A helical surface that mixes oily and aromatic side chains with glutamines and charged groups poses a double problem: a binder must cover the nonpolar parts without stranding the polar ones. Here that surface belongs to the bacterial ribonuclease VapC, and the binder is a nanobody, numbered sequentially along its chain. All structures and effects come from computation, and none has been measured.

Target: MRVLLDTSVIVPALRGQQTLWERLQDVESAYLCVPVLAELLTGALRASNPPEAIAAVRQFASRFPPVLPCDEQTAALYAEIESHLRQQGTPIPVNDLWIAAVARQHHLLLATRDAHYERIPQLQVEVW

Starting nanobody: QVQLVESGGGLVQAGGSLRLSCAASGRTFSIPAMGWFRQAPGKERESVAAINLISGKTHYADSVKGRFTISRDNSKNTVYLQMNSLKPEDTAVYYCAAGTSFDLGSESDYGYWGQGTQVTVSS

Here is the predicted structure of the unmutated complex.
């Protein structure tokens, strides 16, 4: 399976937990997207040693293909997902909408700790 | 899968230096840890040095601290072991290992191993 990694599965790995690395043994390929990288870098700027934390984020990201950007197709998928969830009365955070849109755009399974992604149509989700 | 290829072993006089290299290939994205182990004739394999490829944290066996340095080049998926002030007791087959180890010095979480490279230190 080809997966998009959500921030919630990455942060524990940066803190030394093994779960992500064990799960990655069973996937074909893994990807990061710009909204996830932004969240990781934002967290790193708030760490006790920001230069060290930023370096760890960049070293982690360098192990994967180039970080997937948001583009016009991503924006269209974002709007579709947001409108669907608003009509259902179940909104999710803005960054999670961008992450879900990237996953749908590239036909990637979203690996996350957040089950609220399971409400999103045409998105495969695994809760890790 | 991950493949590991060691190089740089050989014969050296006591007090000399060698640099071992271990190039990783394959599914390296899933491997946060790499290290060096060694096995002398008639002895069990022991940890020498290891590194967390994400954080840069290192581990060294007490017998090599101050003499050996592990380093990484993540752009080449390669780790190095710089061995200085070599002693006859350092004579062994040196193995590169990779895995998901929490405890960098613990052999149990290293699932991938190279073929080994011989280091011989003459007196």
């Amino acid at each position: 399976m080809r997966v998009l990694l959500d921030t919630s599965v990455i942060v524990p790995a940066l803190r030394g937990q093994q779960t992500l690395w064990e799960r990655l043994q069973d996937v074909e390929s893994a990807y990061l997207c710009v909204p996830v990288l932004a969240e990781l870098l934002t967290g790193a700027l708030r760490a006790s040693n920001p230069p060290e934390a930023i370096a760890a984020v960049r070293q982690f990201a360098s192990r994967f293909p180039p970080v997937l950007p948001c583009d016009e197709q991503t924006a269209a998928l974002y709007a579709e997902i947001e409108s669907h969830l608003r009509q259902q009365g179940t909104p999710i955070p803005v960054n999670d909408l961008w992450i879900a849109a990237v996953a749908r755009q590239h036909h990637l399974l979203l690996a996350t700790r957040d089950a609220h992604y399971e409400r999103i149509p045409q998105l495969q989700v695994e809760v890790w | 899968q991950v493949q590991l290829v060691e190089s740089g072993g050989g014969l050296v006089q006591a007090g000399g230096s060698l640099r071992l290299s271990c190039a990783a290939s394959g599914r390296t994205f899933s491997i946060p840890a790499m290290g060096w182990f060694r096995q002398a004739p008639g002895k069990e394999r022991e940890s020498v040095a290891a590194i967390n490829l994400i954080s840069g944290k290192t581990h060294y066996a007490d017998s090599v601290k101050g003499r050996f340095t592990i380093s990484r080049d993540n752009s080449k998926n390669t780790v190095y072991l710089q061995m200085n002030s070599l002693k006859p007791e350092d004579t062994a087959v040196y193995y590169c290992a990779a895995g998901t180890s929490f405890d960098l010095g613990s052999e149990s979480d290293y699932g991938y191993w190279g073929q080994g490279t011989q280091v011989t230190v003459s007196s």

Each variant is built on, and compared with, the best design so far, called the baseline.

## Positions 30 and 112

What does S30Y+Y112T do? It is expected to reduce affinity sharply. In CDR1, the binder's Ser30 touches target Leu24 and hydrogen-bonds to target Gln25, which the binder's Tyr112 only grazes. The variant cannot be placed reliably on the target. Tyrosine may crowd position 30, but the two effects cannot be separated.

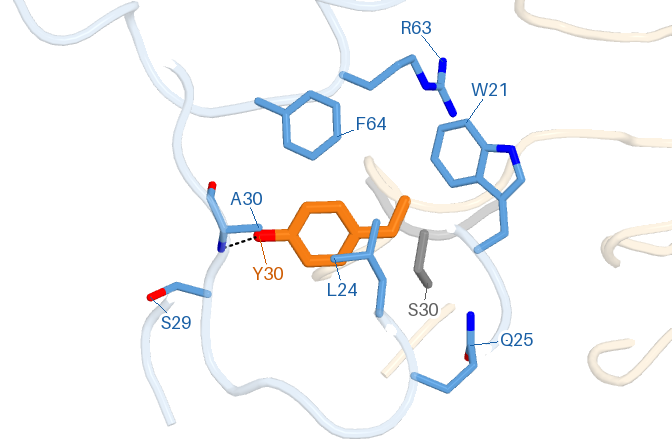
S30Y near target Leu24 and Gln25, with the old side chain gray, the new one orange and target residues blue. The close-ups each come from a single predicted structure, whose polar contacts are dashed; the text follows the consensus of the predictions, so the two can differ.

## Phenylalanine at 54

How does I54F in CDR2 fare? A large loss of affinity is expected. The binder's Ile54 sits against target Trp21, Phe60 and Arg63, whereas the phenylalanine variant finds no dependable binding mode. A rigid ring may not fit where the branched chain does.

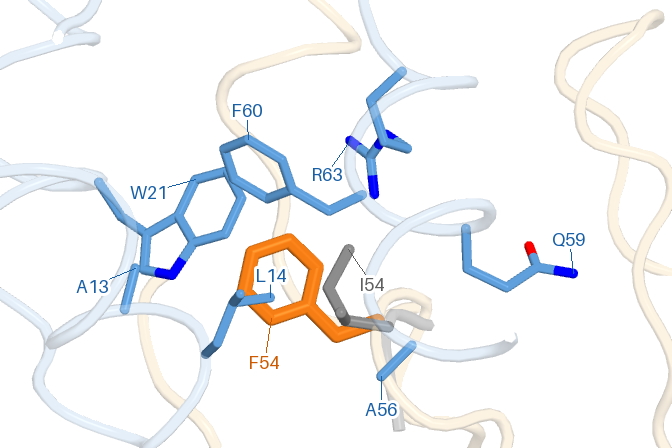
I54F beside target Trp21, Phe60 and Arg63.

## Tryptophan at 29

What follows from F29W in CDR1? It is expected to enhance affinity and becomes the baseline. The binder's Phe29 lies against target Leu24, Val27, Arg63 and Phe64, with a backbone hydrogen bond to Arg63. Tryptophan keeps all this and also reaches target Ser29, so the larger ring probably fills this mostly nonpolar patch better.

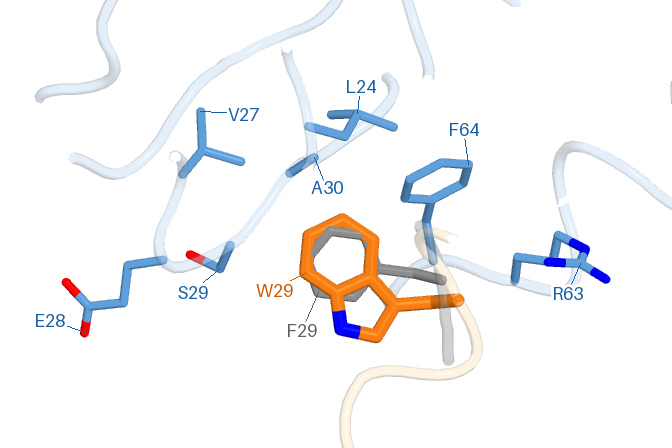
F29W among target Leu24, Val27, Ser29, Arg63 and Phe64.

## Isoleucine at 29

What about W29I? It is expected to reduce affinity greatly. The binder's Trp29 spans the patch from target Leu24 to Phe64, and with isoleucine the arrangement of the complex is uncertain. Hydrophobicity without a broad ring seems insufficient.

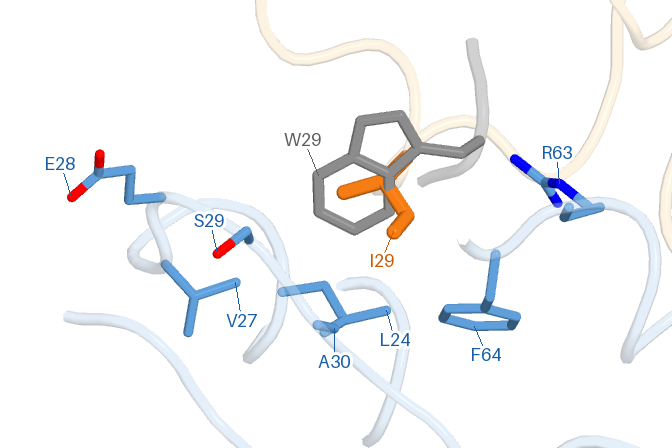
W29I near target Leu24, Val27 and Phe64.

## Threonine at 27

How does the binder respond to R27T in CDR1? Its expected affinity falls steeply. The binder's Arg27 hydrogen-bonds to the backbone of target Leu24, Val27 and Glu28. Threonine, uncharged and probably too short to reach those carbonyls, yields no trustworthy complex.

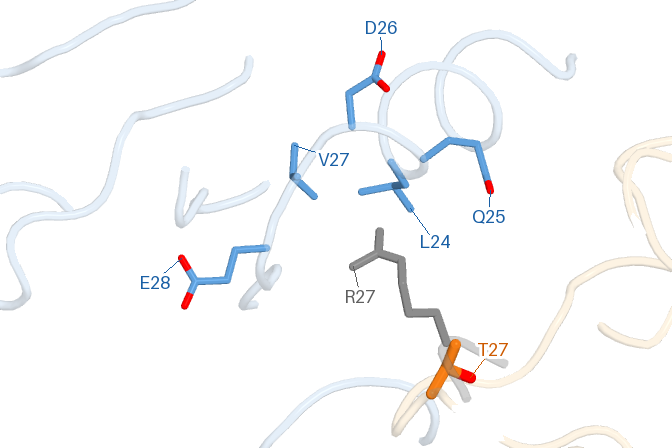
R27T, with the variant overlaid on the earlier design's pose, near target Leu24, Val27 and Glu28.

## Isoleucine at 102

What is the effect of F102I in CDR3? Affinity is expected to stay about the same, and the baseline stands. Both side chains rest on the target's Gly16, Gln17 and Gln18 stretch, which apparently does not require an aromatic partner.

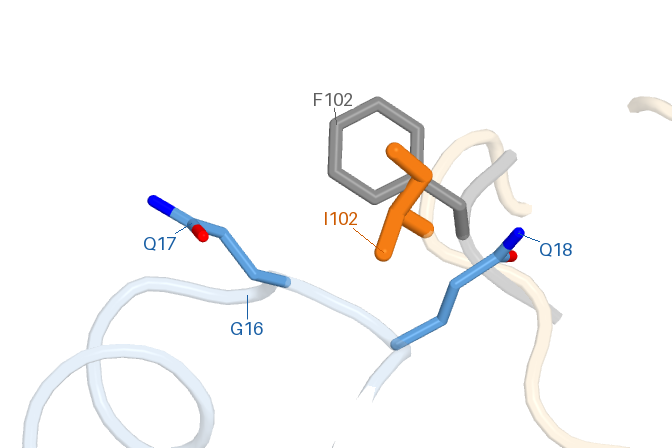
F102I against target Gly16, Gln17 and Gln18.

## Positions 27 and 30

What happens with R27K+S30A? The pair is expected to enhance affinity and is carried forward. The binder's Lys27 bonds to the backbone of target Leu24, Gln25 and Val27, trading Glu28 for Gln25. Its Ala30 gives up serine's side-chain bond to target Gln25 but keeps the backbone one, while its Phe102 leaves target Gln18. Lysine's compact charged tip may suit the clustered carbonyls, though neither replacement can be credited alone.

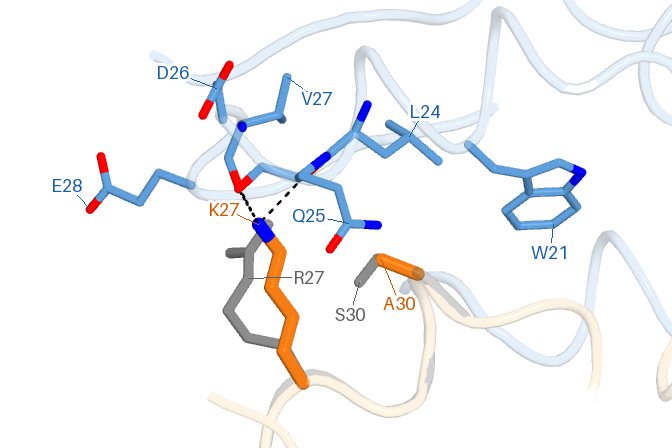
R27K+S30A beside target Leu24, Gln25, Val27 and Glu28.

## Serine at 54

Where does I54S lead? It is expected to reduce affinity severely. Isoleucine's contacts with target Trp21, Phe60 and Arg63 give way to an unreliable model. A small polar side chain presumably leaves the aromatic surface uncovered.

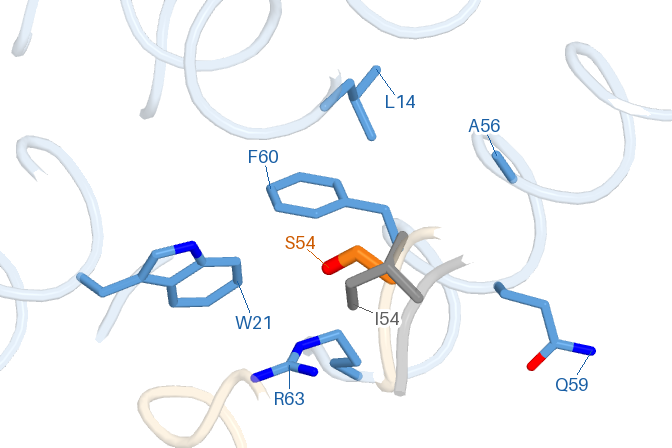
I54S near target Trp21, Phe60 and Arg63.

## Tyrosine at 54

And I54Y? The expected loss of affinity is large. Tyrosine keeps isoleucine's partners and adds target Gln59, while the binder's Trp29 and Phe102 gain contact with target Val27 and Gln18, respectively. However, the backbone hydrogen bonds from the binder's Trp29 and Ile31 to target Arg63 vanish. The ring may disturb that arginine, making the extra contacts a poor trade.

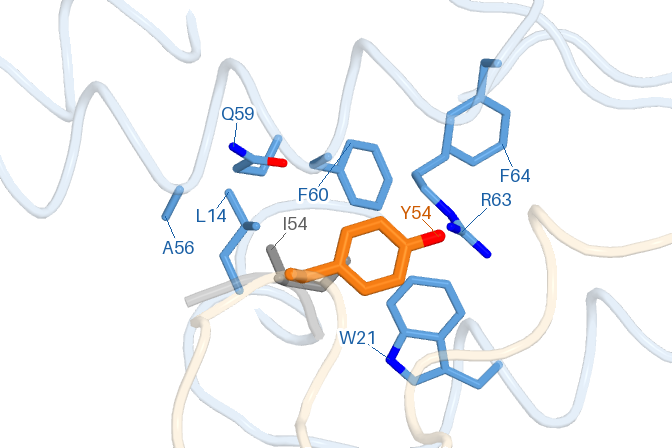
I54Y among target Trp21, Gln59, Phe60 and Arg63.

## Isoleucine at 53

What does L53I in CDR2 bring? It is expected to reduce affinity. Either side chain only brushes target Gln59 and Arg63. Elsewhere, the binder's Phe102 gains contact with target Gln18 and its Asp109 gains a hydrogen bond to it, so the contacts do not explain the decline.

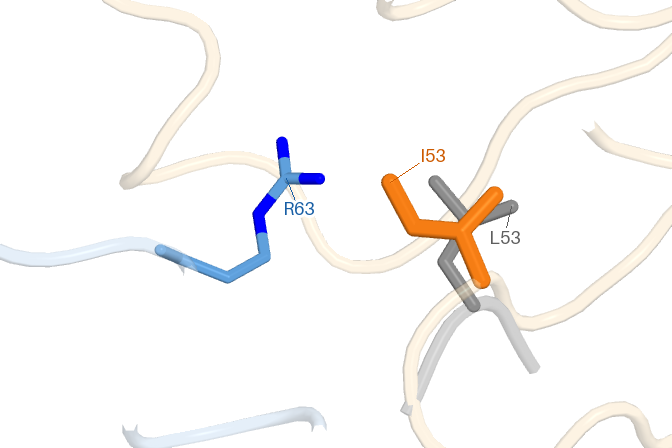
L53I near target Arg63.

## Positions 101 and 102

How does S101D+F102P in CDR3 compare? This variant is expected to enhance affinity and takes over as the baseline. The binder's Ser101 hydrogen-bonds to target Gln18, whereas aspartate simply rests against it. In the preceding baseline the binder's Phe102 touches only target Gly16, but proline also meets Gln17, Gln18 and Trp21. Its compact ring may settle the loop closer to the target, although the aspartate could also contribute.

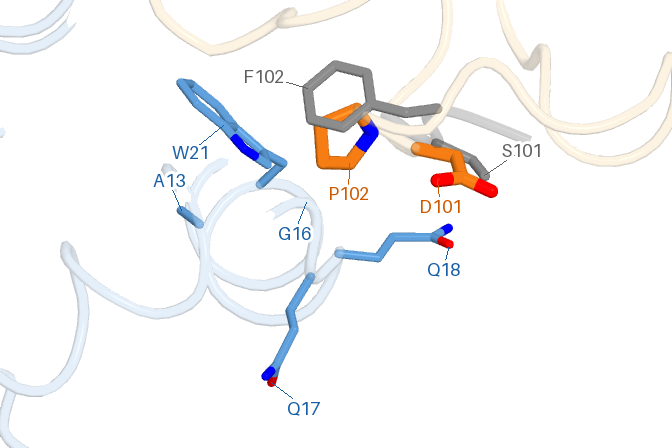
S101D+F102P beside target Gly16, Gln17, Gln18 and Trp21.

## Positions 28 and 100

What comes of T28D+T100D? Expected affinity drops heavily. The binder's Thr28 makes a backbone hydrogen bond to target Arg63, and its Thr100 bonds to target Gln18 while touching Trp21 and Gln25. With two aspartates, no convincing complex emerges. Burying a charge beside the target's tryptophan could be costly, but either replacement may be responsible.

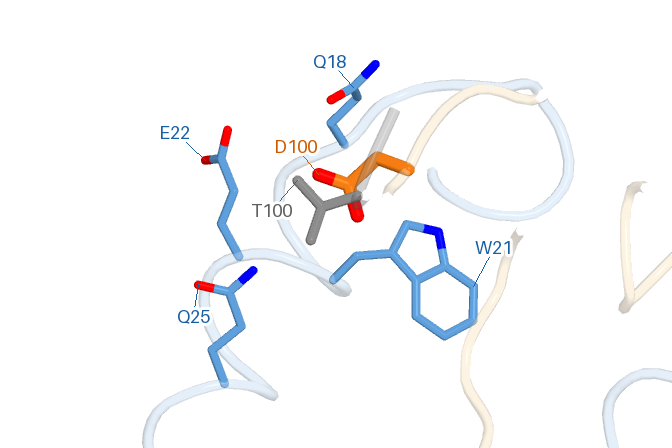
T100D near target Gln18, Trp21 and Gln25.

## Positions 27 and 29

What does K27R+W29F do in this setting? It is expected to reduce affinity. Arginine keeps lysine's bonds to the target backbone but loses its packing against target Gln25. Phenylalanine gives up tryptophan's contacts with target Glu28, Ser29 and Ala30. This agrees with the earlier F29W result, though the arginine's share is unknown.

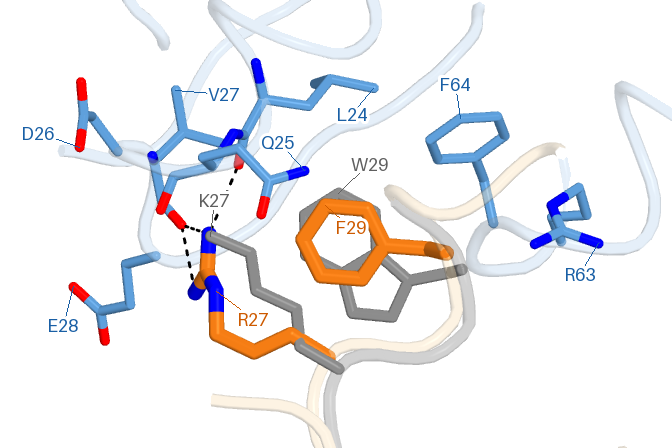
K27R+W29F near target Leu24, Gln25, Val27, Glu28 and Phe64.

## Positions 30 and 102

How does A30L+P102H turn out? It is expected to reduce affinity by a wide margin. The binder's Ala30 lies against target Leu24 with a backbone bond to Gln25, and its Pro102 contacts target Gly16, Gln17, Gln18 and Trp21. The variant's placement is doubtful. As with S30Y, crowding at position 30 is plausible, but the histidine may also matter.

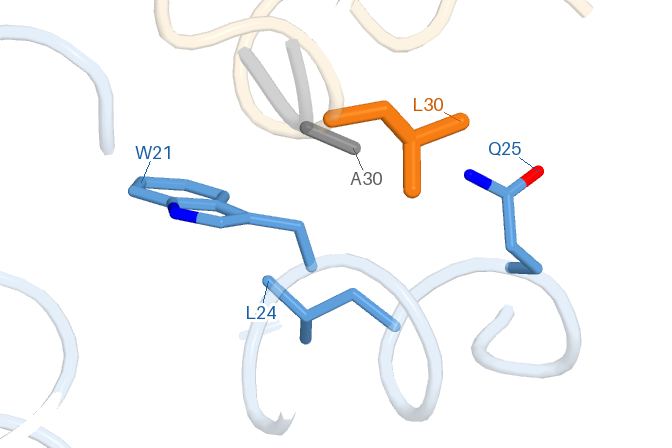
A30L beside target Trp21, Leu24 and Gln25.

## Arginine at 53

What is the result of L53R? A major reduction in affinity is expected. Leucine hardly contacts the target, but arginine brings a positive charge close to target Arg63, and the two probably repel. The binder's neighboring Ile54 also trades contact with target Ala56 for Gln59.

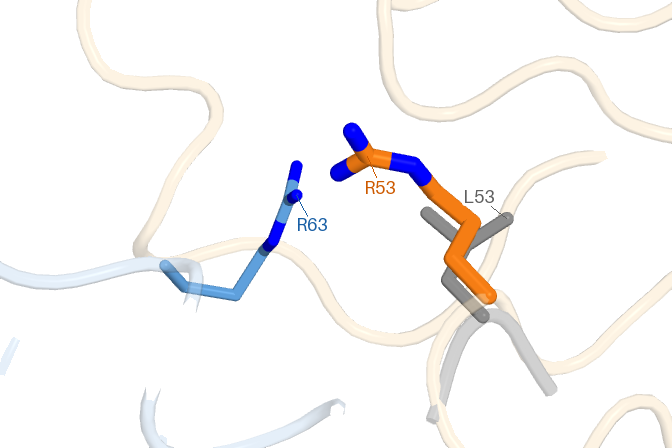
L53R near target Arg63.

## Lysine at 100

How does T100K in CDR3 perform? It is expected to reduce affinity substantially. Lysine still touches target Trp21 and reaches Glu22, but loses threonine's hydrogen bond to target Gln18 and its contact with Gln25. The binder's Lys27 and Ile54 also lose their packing on target Gln25 and Ala56, respectively. A nearby opposite charge apparently cannot make up for the lost fit.

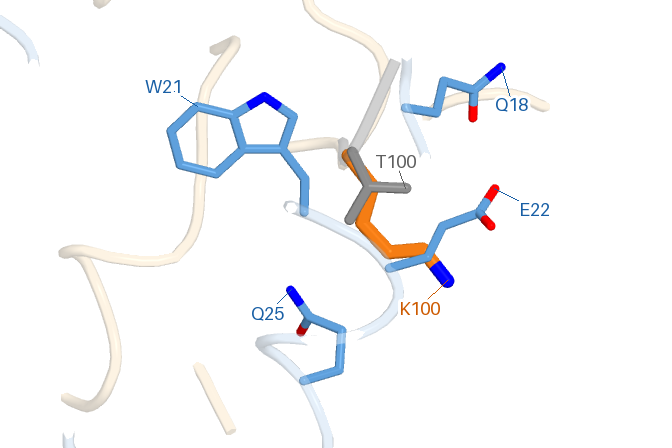
T100K among target Gln18, Trp21, Glu22 and Gln25.

## The resulting design

The best design overall carries R27K+F29W+S30A+S101D+F102P. It is expected to bind far more strongly than the starting nanobody, and its interface is predicted with confidence.

Final nanobody: QVQLVESGGGLVQAGGSLRLSCAASGKTWAIPAMGWFRQAPGKERESVAAINLISGKTHYADSVKGRFTISRDNSKNTVYLQMNSLKPEDTAVYYCAAGTDPDLGSESDYGYWGQGTQVTVSS

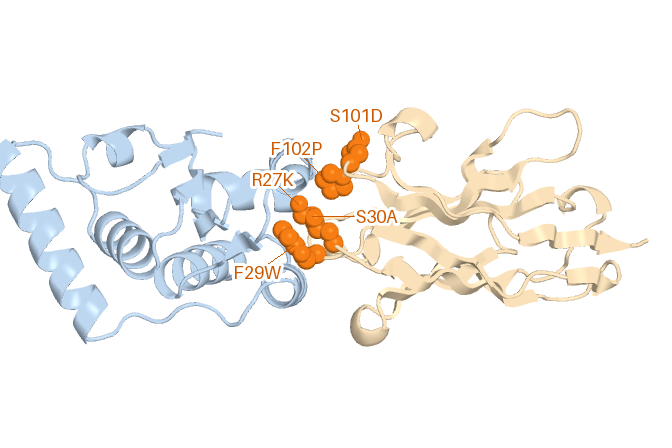
The final complex, with the target pale blue, the binder pale orange and the side chains that differ from the start as orange spheres.

## What this target wants

In CDR1, the predictions favor a large aromatic at binder position 29, with tryptophan the best tried, covering target Leu24, Val27, Arg63 and Phe64. They favor a long, positive hydrogen-bond donor at binder position 27, facing the target backbone, and a small residue at 30. Lysine and alanine score well there as a pair. The backbone of binder residues 28, 29 and 31 should keep its bonds to target Arg63.

In CDR2, the predictions favor leucine at 53 and isoleucine at 54, the latter fitted against target Trp21 and Phe60. In CDR3, they favor threonine at 100, bonded to target Gln18, and aspartate with proline at 101 and 102, the proline lying between the target's Gly16 loop and Trp21.

They disfavor aromatic or small polar side chains at binder position 54, isoleucine at 29 or 53, threonine at 27, a positive charge at 53 beside target Arg63, and lysine at 100. Bulk at 30 and aspartate at 100 are also suspect, though each appears only alongside another replacement.